# Antibody Fv variants against a Bacillota acyl carrier protein

The starting design is an antibody Fv modelled on a largely helical, acidic surface of its target, an acyl carrier protein from Bacillota.

Target sequence: MAFDKIREIIVEQLKVDIDSVTMNTDLLKDLEADSLDAAEILVAIEEEYDIEIPEEEADKFQKVADIVNYVEENR

Starting design: VH: EVQLVQSGAEVKKPGSSVKVSCKASGGSLRHYSVSWVRQAPGQGLEWMGAIIPALGTTNYAQKFQGRVTITADESTSTAYMELSSLRSEDTAVYYCARQDPLPTPLAYWGQGTLVTVSS VL: NFMLTQPHSVSESPGKTVTISCTRSSGSITDEFVQWYQQRPGSAPTTVIYEDNKRPSGVPDRFSGSIDSSSNSASLTISGLKTEDEADYYCQSFDRSTRALVFGGGTKLTVL

This is the structural model for those sequences.
């Protein structure tokens, strides 16, 4: 399941507690990531899964679950 | 295994510019942060800036803002650092380094490029 | 903007243990991960510790990293010192406000 790896990537980028990252976590509001942090996280996810995430899809992501679901559907 | 191979040593005059290359072999630079770090003789490591090629974003240390330009060519897996208006205190070894994502090692370092600025 | 301060030099005998400190001047050492690099004379640096206390593959377990929030510092500990450990060691952290890497001034380790 992609959640565990995506959580690791988020923890690496933001240095937050791994337990603070759940499927319902909002990167900007709950973890105080800025938009560049979010972009860098998505780039790392693209590399991990060898996928490309279109900007218009990425703009819709709010919660970790949005990212996980996209990765599961496109990998 | 990824190796970062830098261009050769250079001797430059004050007021000129230098452009150092950093080519990745056995891997890519696209999705990684590529930093440039310099080390003057007998001195410590000094971060100059970085690029993330996939984002096209650069970030420069304030000390070098206006004199440094970092670029990347993804087709050749090569990053570049150009330092302008060279002074004698810019004499240093210039390193590139790639920051890997998990679970790989955090950095691969190039072998360094000696730039000597003298009249 | 913060600085990382390391002792200029440390020395210890083969087989013994040495600890190199890295103290953050403002903000908390726990805000960002700390890396440690080893640099032998004439060579590029190599990573010996990342993410405060993790070792890359190939780095012996006698190298360890730790964080002490009460002293606002990170430490690199090398046990069972060997002569090949004689090198310069740098700590490095990240300044999120400027998105810059910050290096400590470096510590010269002499193994006598």
């Amino acid at each position: 399941m992609a959640f565990d790896k995506i959580r690791e990537i988020i923890v690496e980028q933001l240095k937050v507690d791994i337990d603070s990252v759940t499927m319902n976590t909002d990167l900007l509001k709950d973890l105080e990531a800025d938009s560049l942090d979010a972009a860098e996280i998505l780039v790392a996810i693209e590399e991990e899964y060898d996928i490309e995430i279109p900007e218009e899809e990425a703009d819709k992501f709010q919660k970790v679950a949005d990212i996980v679901n996209y990765v599961e559907e496109n990998r | 295994e990824v190796q970062l191979v830098q261009s050769g040593a250079e001797v430059k005059k004050p007021g000129s510019s230098v452009k150092v290359s950093c080519k990745a072999s056995g891997g890519s630079l696209r999705h990684y942060s590529v930093s440039w770090v310099r080390q003057a003789p007998g001195q410590g490591l000094e971060w100059m800036g970085a690029i993330i090629p996939a984002l096209g974003t650069t970030n420069y240390a304030q000390k070098f803002q206006g004199r440094v330009t970092i670029t990347a060519d993804e087709s050749t897996s090569t990053a570049y650092m150009e330092l302008s208006s060279l002074r004698s205190e810019d004499t240093a070894v210039y390193y590139c380094a790639r920051q890997d994502p998990l679970p790989t090692p955090l950095a691969y370092w190039g072998q360094g490029t000696l730039v000597t600025v003298s009249s | 903007n913060f600085m990382l301060t390391q002792p200029h030099s440390v020395s210890e005998s083969p087989g013994k243990t040495v600890t190199i400190s890295c103290t953050r001047s403002s903000g908390s050492i726990t805000d960002e991960f700390v890396q440690w690099y080893q640099q032998r004379p004439g060579s590029a640096p190599t990573t010996v510790i990342y993410e405060d206390n993790k070792r890359p593959s190939g780095v012996p377990d006698r190298f360890s990293g730790s964080i002490d929030s009460s002293s606002n510092s990170a430490s690199l500990t090398i046990s069972g010192l060997k002569t090949e450990d004689e090198a310069d060691y740098y700590c490095q952290s990240f300044d999120r406000s400027t998105r810059a890497l910050v290096f400590g001034g470096g510590t010269k380790l002499t193994v006598l």

Numbering is sequential along each chain, not by an antibody scheme. Every structure and binding outcome here comes from computation rather than measurement.

Heavy-chain His31 and Tyr32 hydrogen-bond to target Glu47. Heavy-chain Ile52, Ala54 and Leu55 together cover target Ala39, Glu40 and Val43, while heavy-chain Leu102 rests against target Glu12. Light-chain Thr30, Glu32, Phe33 and Asp52 surround Lys15 in a target loop, and light-chain Glu51 lies near the like charge of target Glu12. Light-chain Arg96 and Arg99 both form salt bridges with target Asp37.

Each trial modifies, and is compared with, the template, meaning the best design so far.

Trial 1. The variant with heavy-chain H31F + light-chain F33Y + R99G shows a large predicted loss in affinity. The replacements remove the groups through which heavy-chain His31 bonds to target Glu47 and light-chain Arg99 pairs with target Asp37 and Glu40, and add a hydroxyl near target Glu12 and Lys15. No reliable pose emerges, and the three effects cannot be separated.

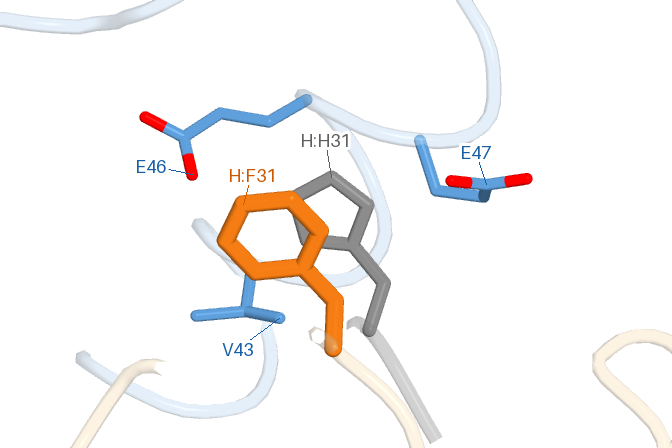
Heavy-chain H31F is overlaid on the template pose, with the old side chain gray, the new one orange and target Val43, Glu46 and Glu47 blue. Throughout, dashed lines are the polar contacts of just the one model drawn; the description keeps to bonds found in a majority of the models.

Trial 2. Heavy-chain Y32H seems to help predicted binding greatly. Either ring at this CDR-H1 position lies against target Glu47 and hydrogen-bonds to it, so the direct contacts do not explain the gain. Nearby, heavy-chain Arg30 acquires a salt bridge with target Glu52, which may contribute, while heavy-chain His31 loses its bond to target Glu47. This variant becomes the template.

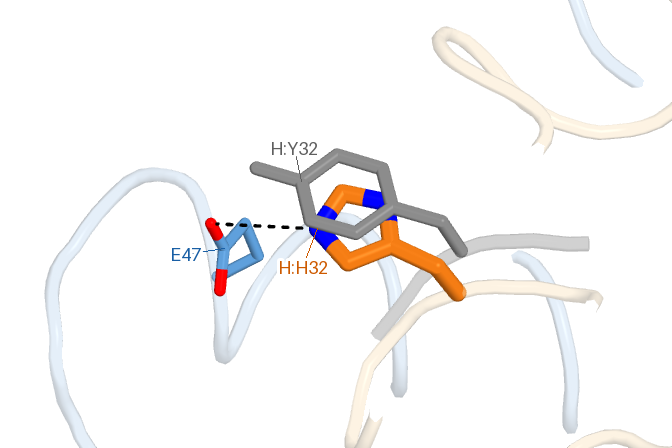
Heavy-chain Y32H is shown beside target Glu47.

Trial 3. In the presence of light-chain E32D + R96S + R99L, modelled binding appears greatly diminished. In the template, the two CDR-L3 arginines pair with target Asp37, and the second also with target Glu40, while light-chain Glu32 makes a backbone hydrogen bond to target Lys15. The variant cannot be placed with confidence. Removing two positive charges from an acidic patch is a plausible cause.

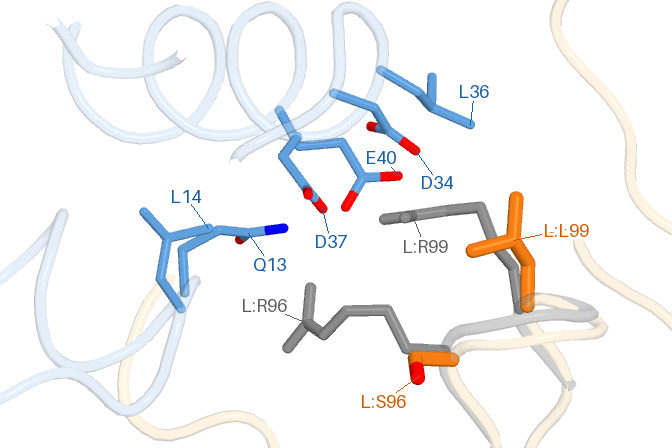
Light-chain R96S and R99L are overlaid on the template pose near target Gln13, Leu36, Asp37 and Glu40.

Trial 4. For heavy-chain H31K + I52R + T57M, the predicted outcome is a loss of affinity. Heavy-chain Lys31 trades a hydrogen bond to target Glu46 for salt bridges with target Glu46 and Glu52 and a bond to the target Ile51 backbone. In CDR-H2, Arg52 pairs with target Glu40, where isoleucine had packed, and Met57 contacts target Leu36 more fully than threonine. These added contacts do not explain the loss, although confining long, flexible side chains may carry a cost.

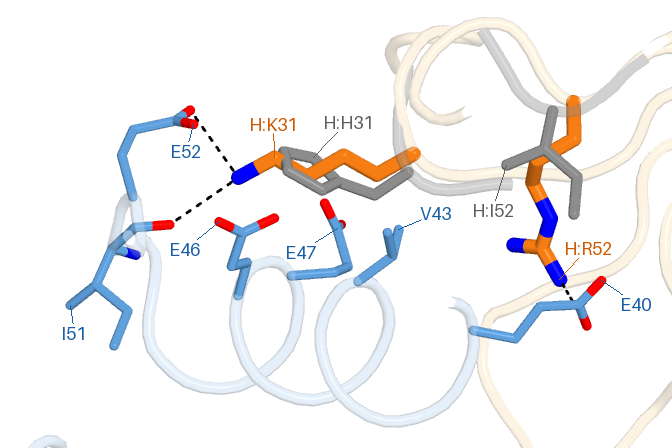
Heavy-chain H31K and I52R are shown with target Glu40, Glu46, Ile51 and Glu52.

Trial 5. The heavy-chain variant H32Y + L102G + T104H shows a computed gain in affinity. Restored Tyr32 keeps the hydrogen bond to target Glu47, and heavy-chain His31 regains its own. In CDR-H3, position 102 only grazes the target before and after, whereas His104 settles against target Glu12 and Gln13, where threonine had no lasting contact. That packing may help, though this trial does not isolate it. All three replacements are carried forward.

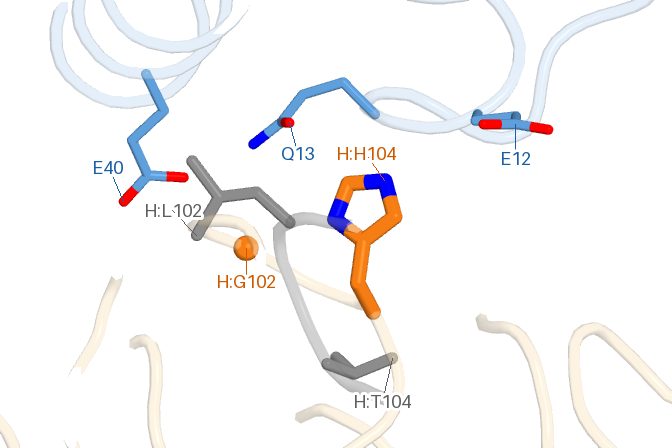
Heavy-chain L102G and T104H are shown near target Glu12, Gln13 and Glu40, with the previous binder overlaid on the new pose.

Trial 6. Heavy-chain G56D + light-chain D31R + E32D seems to hurt predicted binding severely. In the template, heavy-chain Gly56 makes no persistent contact, light-chain Asp31 brushes target Lys15, and light-chain Glu32 makes a backbone bond to that lysine. The variant has no dependable pose. An arginine near the lysine could be repelled, and losing glycine could strain CDR-H2, but neither is tested alone.

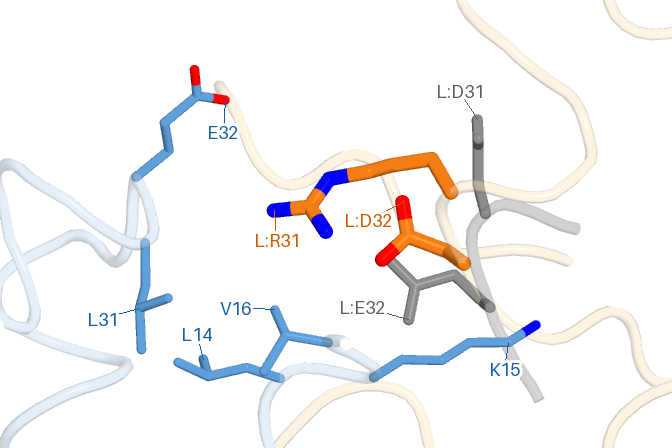
Light-chain D31R and E32D are shown with target Leu14, Lys15 and Val16.

Trial 7. With light-chain R96H present, computed binding appears sharply diminished. Arg96 bonds to the backbone of target Gln13 and forms a salt bridge with target Asp37. Histidine is shorter and mostly neutral, so it probably cannot serve both partners, and the pose becomes uncertain. This supports a role for the loss of the same arginine in trial 3.

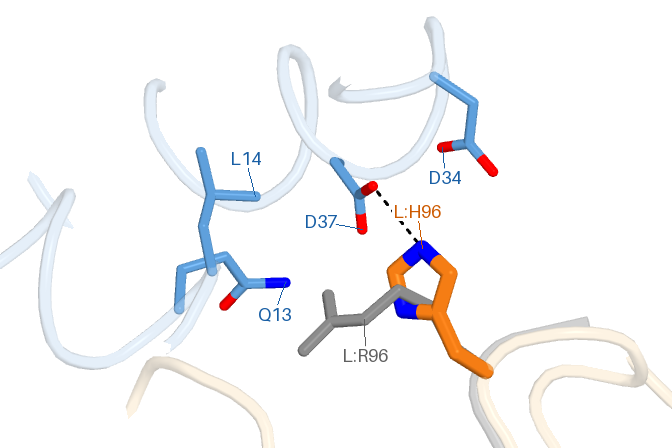
Light-chain R96H is shown with target Gln13, Leu14, Asp34 and Asp37.

Trial 8. For heavy-chain H104D, the prediction is a large loss of affinity. His104 lies against target Glu12 and Gln13, whereas the aspartate variant yields no trustworthy complex. Charge repulsion is a likely reason, since target Glu12 already has light-chain Glu51 close by.

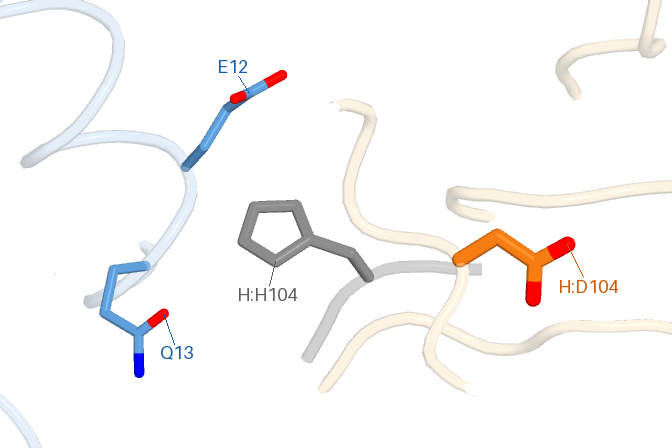
Heavy-chain H104D is shown beside target Glu12 and Gln13.

Trial 9. The heavy-chain variant H31F, assessed on its own, shows a predicted loss in affinity. Phenylalanine preserves the packing against target Val43, Glu46 and Glu47 but cannot make histidine's hydrogen bond to the last of these. This acidic edge therefore seems to prefer a ring that can donate a hydrogen bond.

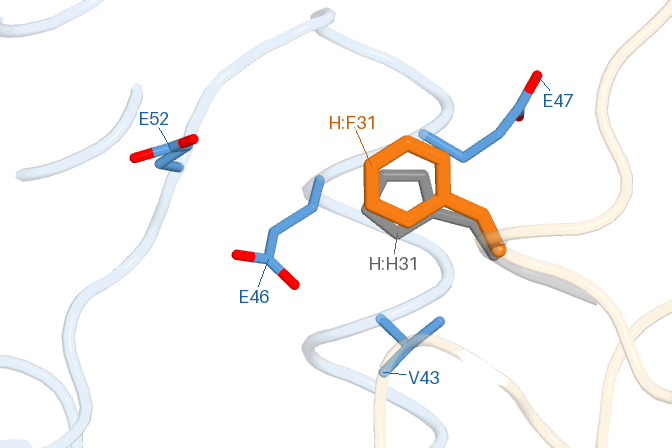
Heavy-chain H31F is shown with target Val43, Glu46, Glu47 and Glu52.

Trial 10. Heavy-chain P103Y seems to hurt modelled binding. Tyrosine retains proline's contact with target Gln13 and adds hydrogen bonds to target Gln13 and Glu40. Meanwhile, heavy-chain Pro101 shifts from target Glu40 to Ala44. Proline at 103 may hold CDR-H3 in a shape that is worth more than the added bonds.

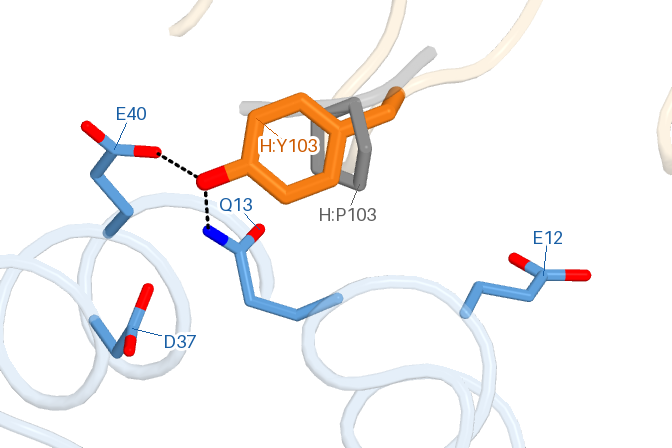
Heavy-chain P103Y is shown with target Glu12, Gln13, Asp37 and Glu40.

Trial 11. In the presence of light-chain D31N + F33Y + R96Q, predicted binding appears much diminished. The template's Asp31 and Phe33 sit by target Lys15, and its Arg96 pairs with target Asp37. No convincing pose is found for the variant. Glutamine cannot form that salt bridge, which fits trial 7, although the two CDR-L1 replacements may also contribute.

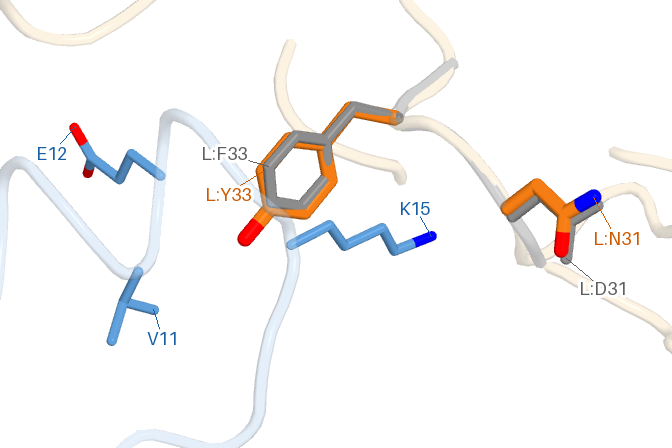
Light-chain D31N and F33Y are overlaid on the template pose near target Val11, Glu12 and Lys15.

Trial 12. For heavy-chain L55N, the computed outcome is a large loss of affinity. Leu55, in CDR-H2, covers target Ala39 and Val43, a small nonpolar patch on a helix. Asparagine's polar amide is presumably a poor match for that surface, and the variant's placement is unresolved.

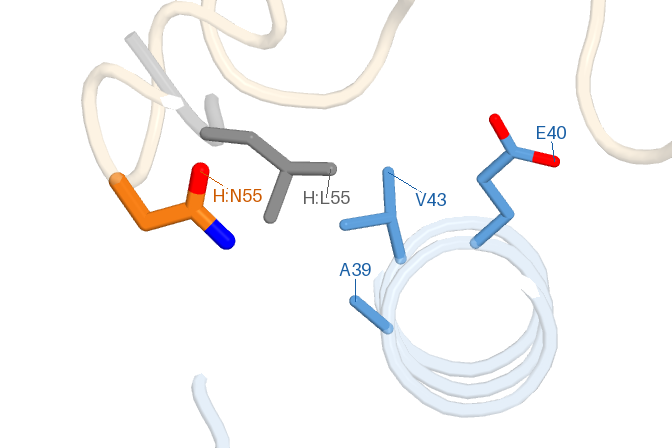
Heavy-chain L55N is shown with target Ala39, Glu40 and Val43.

Trial 13. The heavy-chain variant H104N shows a modelled loss in affinity. Where histidine rests against target Glu12 and Gln13, asparagine only skims the glutamate. The loss is milder than with the similarly sized aspartate, suggesting that removing the ring carries one penalty and adding negative charge another.

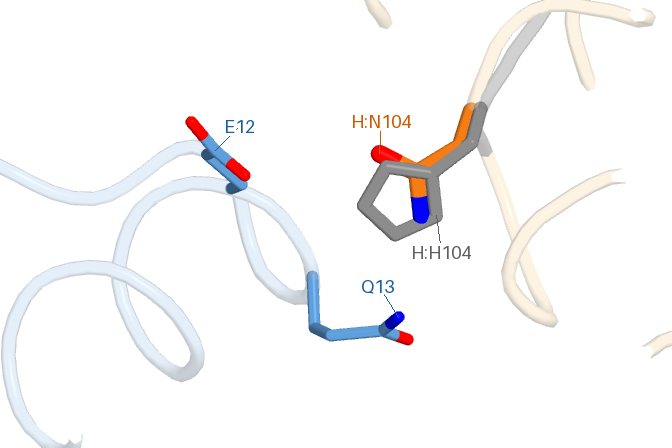
Heavy-chain H104N is shown beside target Glu12 and Gln13.

Trial 14. Heavy-chain L55Y seems to hurt predicted binding greatly. Tyrosine keeps leucine's contacts, reaches target Leu42 and Glu55, and bonds to the target Ile53 backbone. Heavy-chain Arg30 and Ile52 also gain contacts, but heavy-chain His31 and Ala54 leave target Val43, and heavy-chain Pro101 leaves target Glu40. The larger ring may displace its neighbours. Together with trial 12, this suggests a site suited to a medium-sized nonpolar side chain.

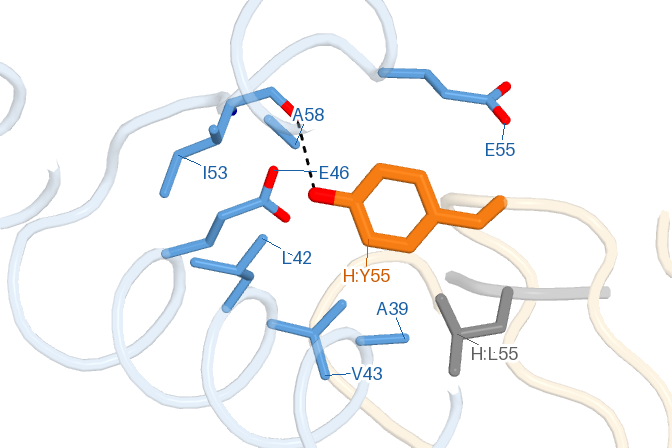
Heavy-chain L55Y is shown with target Ala39, Leu42, Val43, Ile53 and Glu55.

Trial 15. With heavy-chain I52L + A54D + light-chain R99K present, computed binding appears severely diminished. In the template, heavy-chain Ile52 and Ala54 touch target Glu40 and Val43 respectively, and light-chain Arg99 bridges target Asp34, Asp37 and Glu40. The variant lacks a reliable pose. Aspartate may be unfavorable against valine, and lysine may not match arginine's broad bonding geometry, but the causes remain entangled.

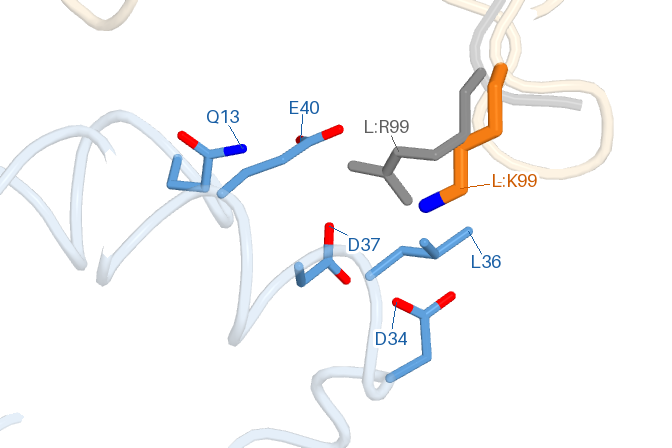
Light-chain R99K is overlaid on the template pose near target Asp34, Leu36, Asp37 and Glu40.

Trial 16. For heavy-chain D100R, the predicted outcome is a gain of affinity. Aspartate at this CDR-H3 position has no stable target contact, arginine only just reaches target Ala44, and heavy-chain Ile52 loses its packing against target Glu40. Direct contacts thus do not explain the gain. The charge reversal may improve longer-range attraction to the acidic target. This variant becomes the template.

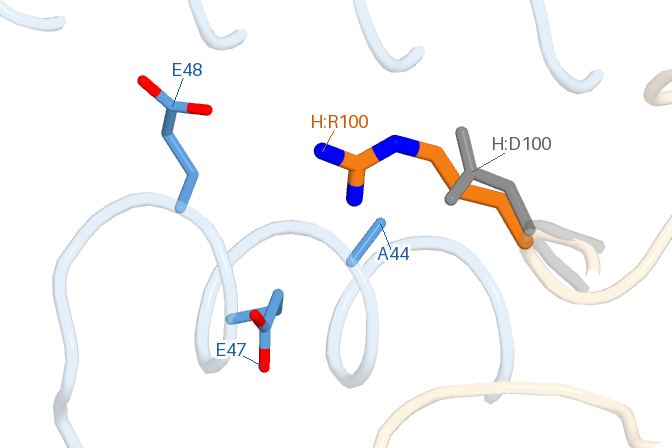
Heavy-chain D100R is shown with target Ala44, Glu47 and Glu48.

Trial 17. The light-chain variant D52L shows a predicted loss in affinity. Asp52, in CDR-L2, forms a salt bridge with target Lys15, which leucine scarcely contacts. Heavy-chain Ile52 regains its packing against target Glu40, apparently without compensating. Even against an acidic target, a carboxylate seems useful where it has a positive partner.

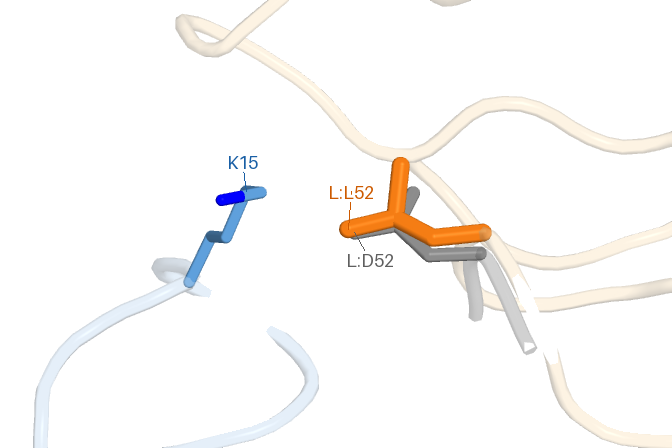
Light-chain D52L is shown beside target Lys15.

The best design overall is the trial 16 variant, which has a confidently modelled interface and is predicted to bind far better than the start. It differs by heavy-chain D100R + L102G + T104H, since heavy-chain Y32H is reversed in trial 5.

Final design: VH: EVQLVQSGAEVKKPGSSVKVSCKASGGSLRHYSVSWVRQAPGQGLEWMGAIIPALGTTNYAQKFQGRVTITADESTSTAYMELSSLRSEDTAVYYCARQRPGPHPLAYWGQGTLVTVSS VL: NFMLTQPHSVSESPGKTVTISCTRSSGSITDEFVQWYQQRPGSAPTTVIYEDNKRPSGVPDRFSGSIDSSSNSASLTISGLKTEDEADYYCQSFDRSTRALVFGGGTKLTVL

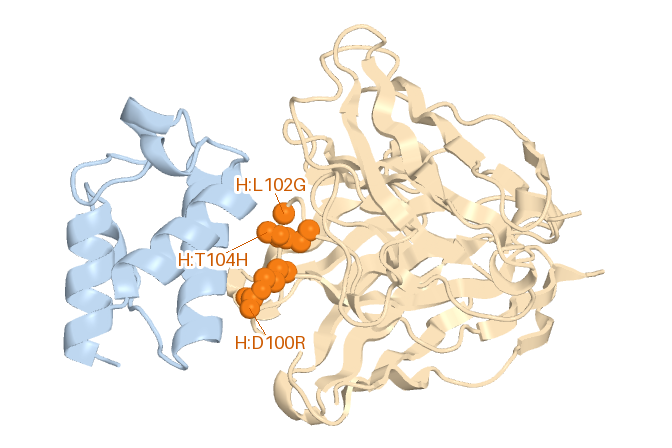
The final complex shows the target in pale blue, the binder in pale orange and the side chains that differ from the start as orange spheres.

The predictions favor well-placed positive charge. Light-chain Arg96 and Arg99 engage the patch formed by target Asp34, Asp37 and Glu40, although only Arg96 is tested alone. Arginine is also preferred to aspartate at heavy-chain position 100, despite little direct contact. Target Lys15 calls for the opposite charge, supplied by light-chain Asp52 alongside backbone hydrogen bonds from CDR-L1.

On the heavy chain, the models favor a medium-sized aliphatic residue, Leu55, over target Ala39 and Val43, and a rigid Pro103 in CDR-H3. They also favor rings that can hydrogen-bond: heavy-chain His31 and either tyrosine or histidine at 32 beside target Glu47, and heavy-chain His104 against target Glu12 and Gln13.

The predictions disfavor removing the CDR-L3 arginines or the salt bridge to target Lys15, adding a carboxylate beside target Glu12, and making heavy-chain position 55 polar or bulky. Extra contacts alone do not ensure better predicted affinity, particularly when a larger side chain shifts the packing of its neighbours.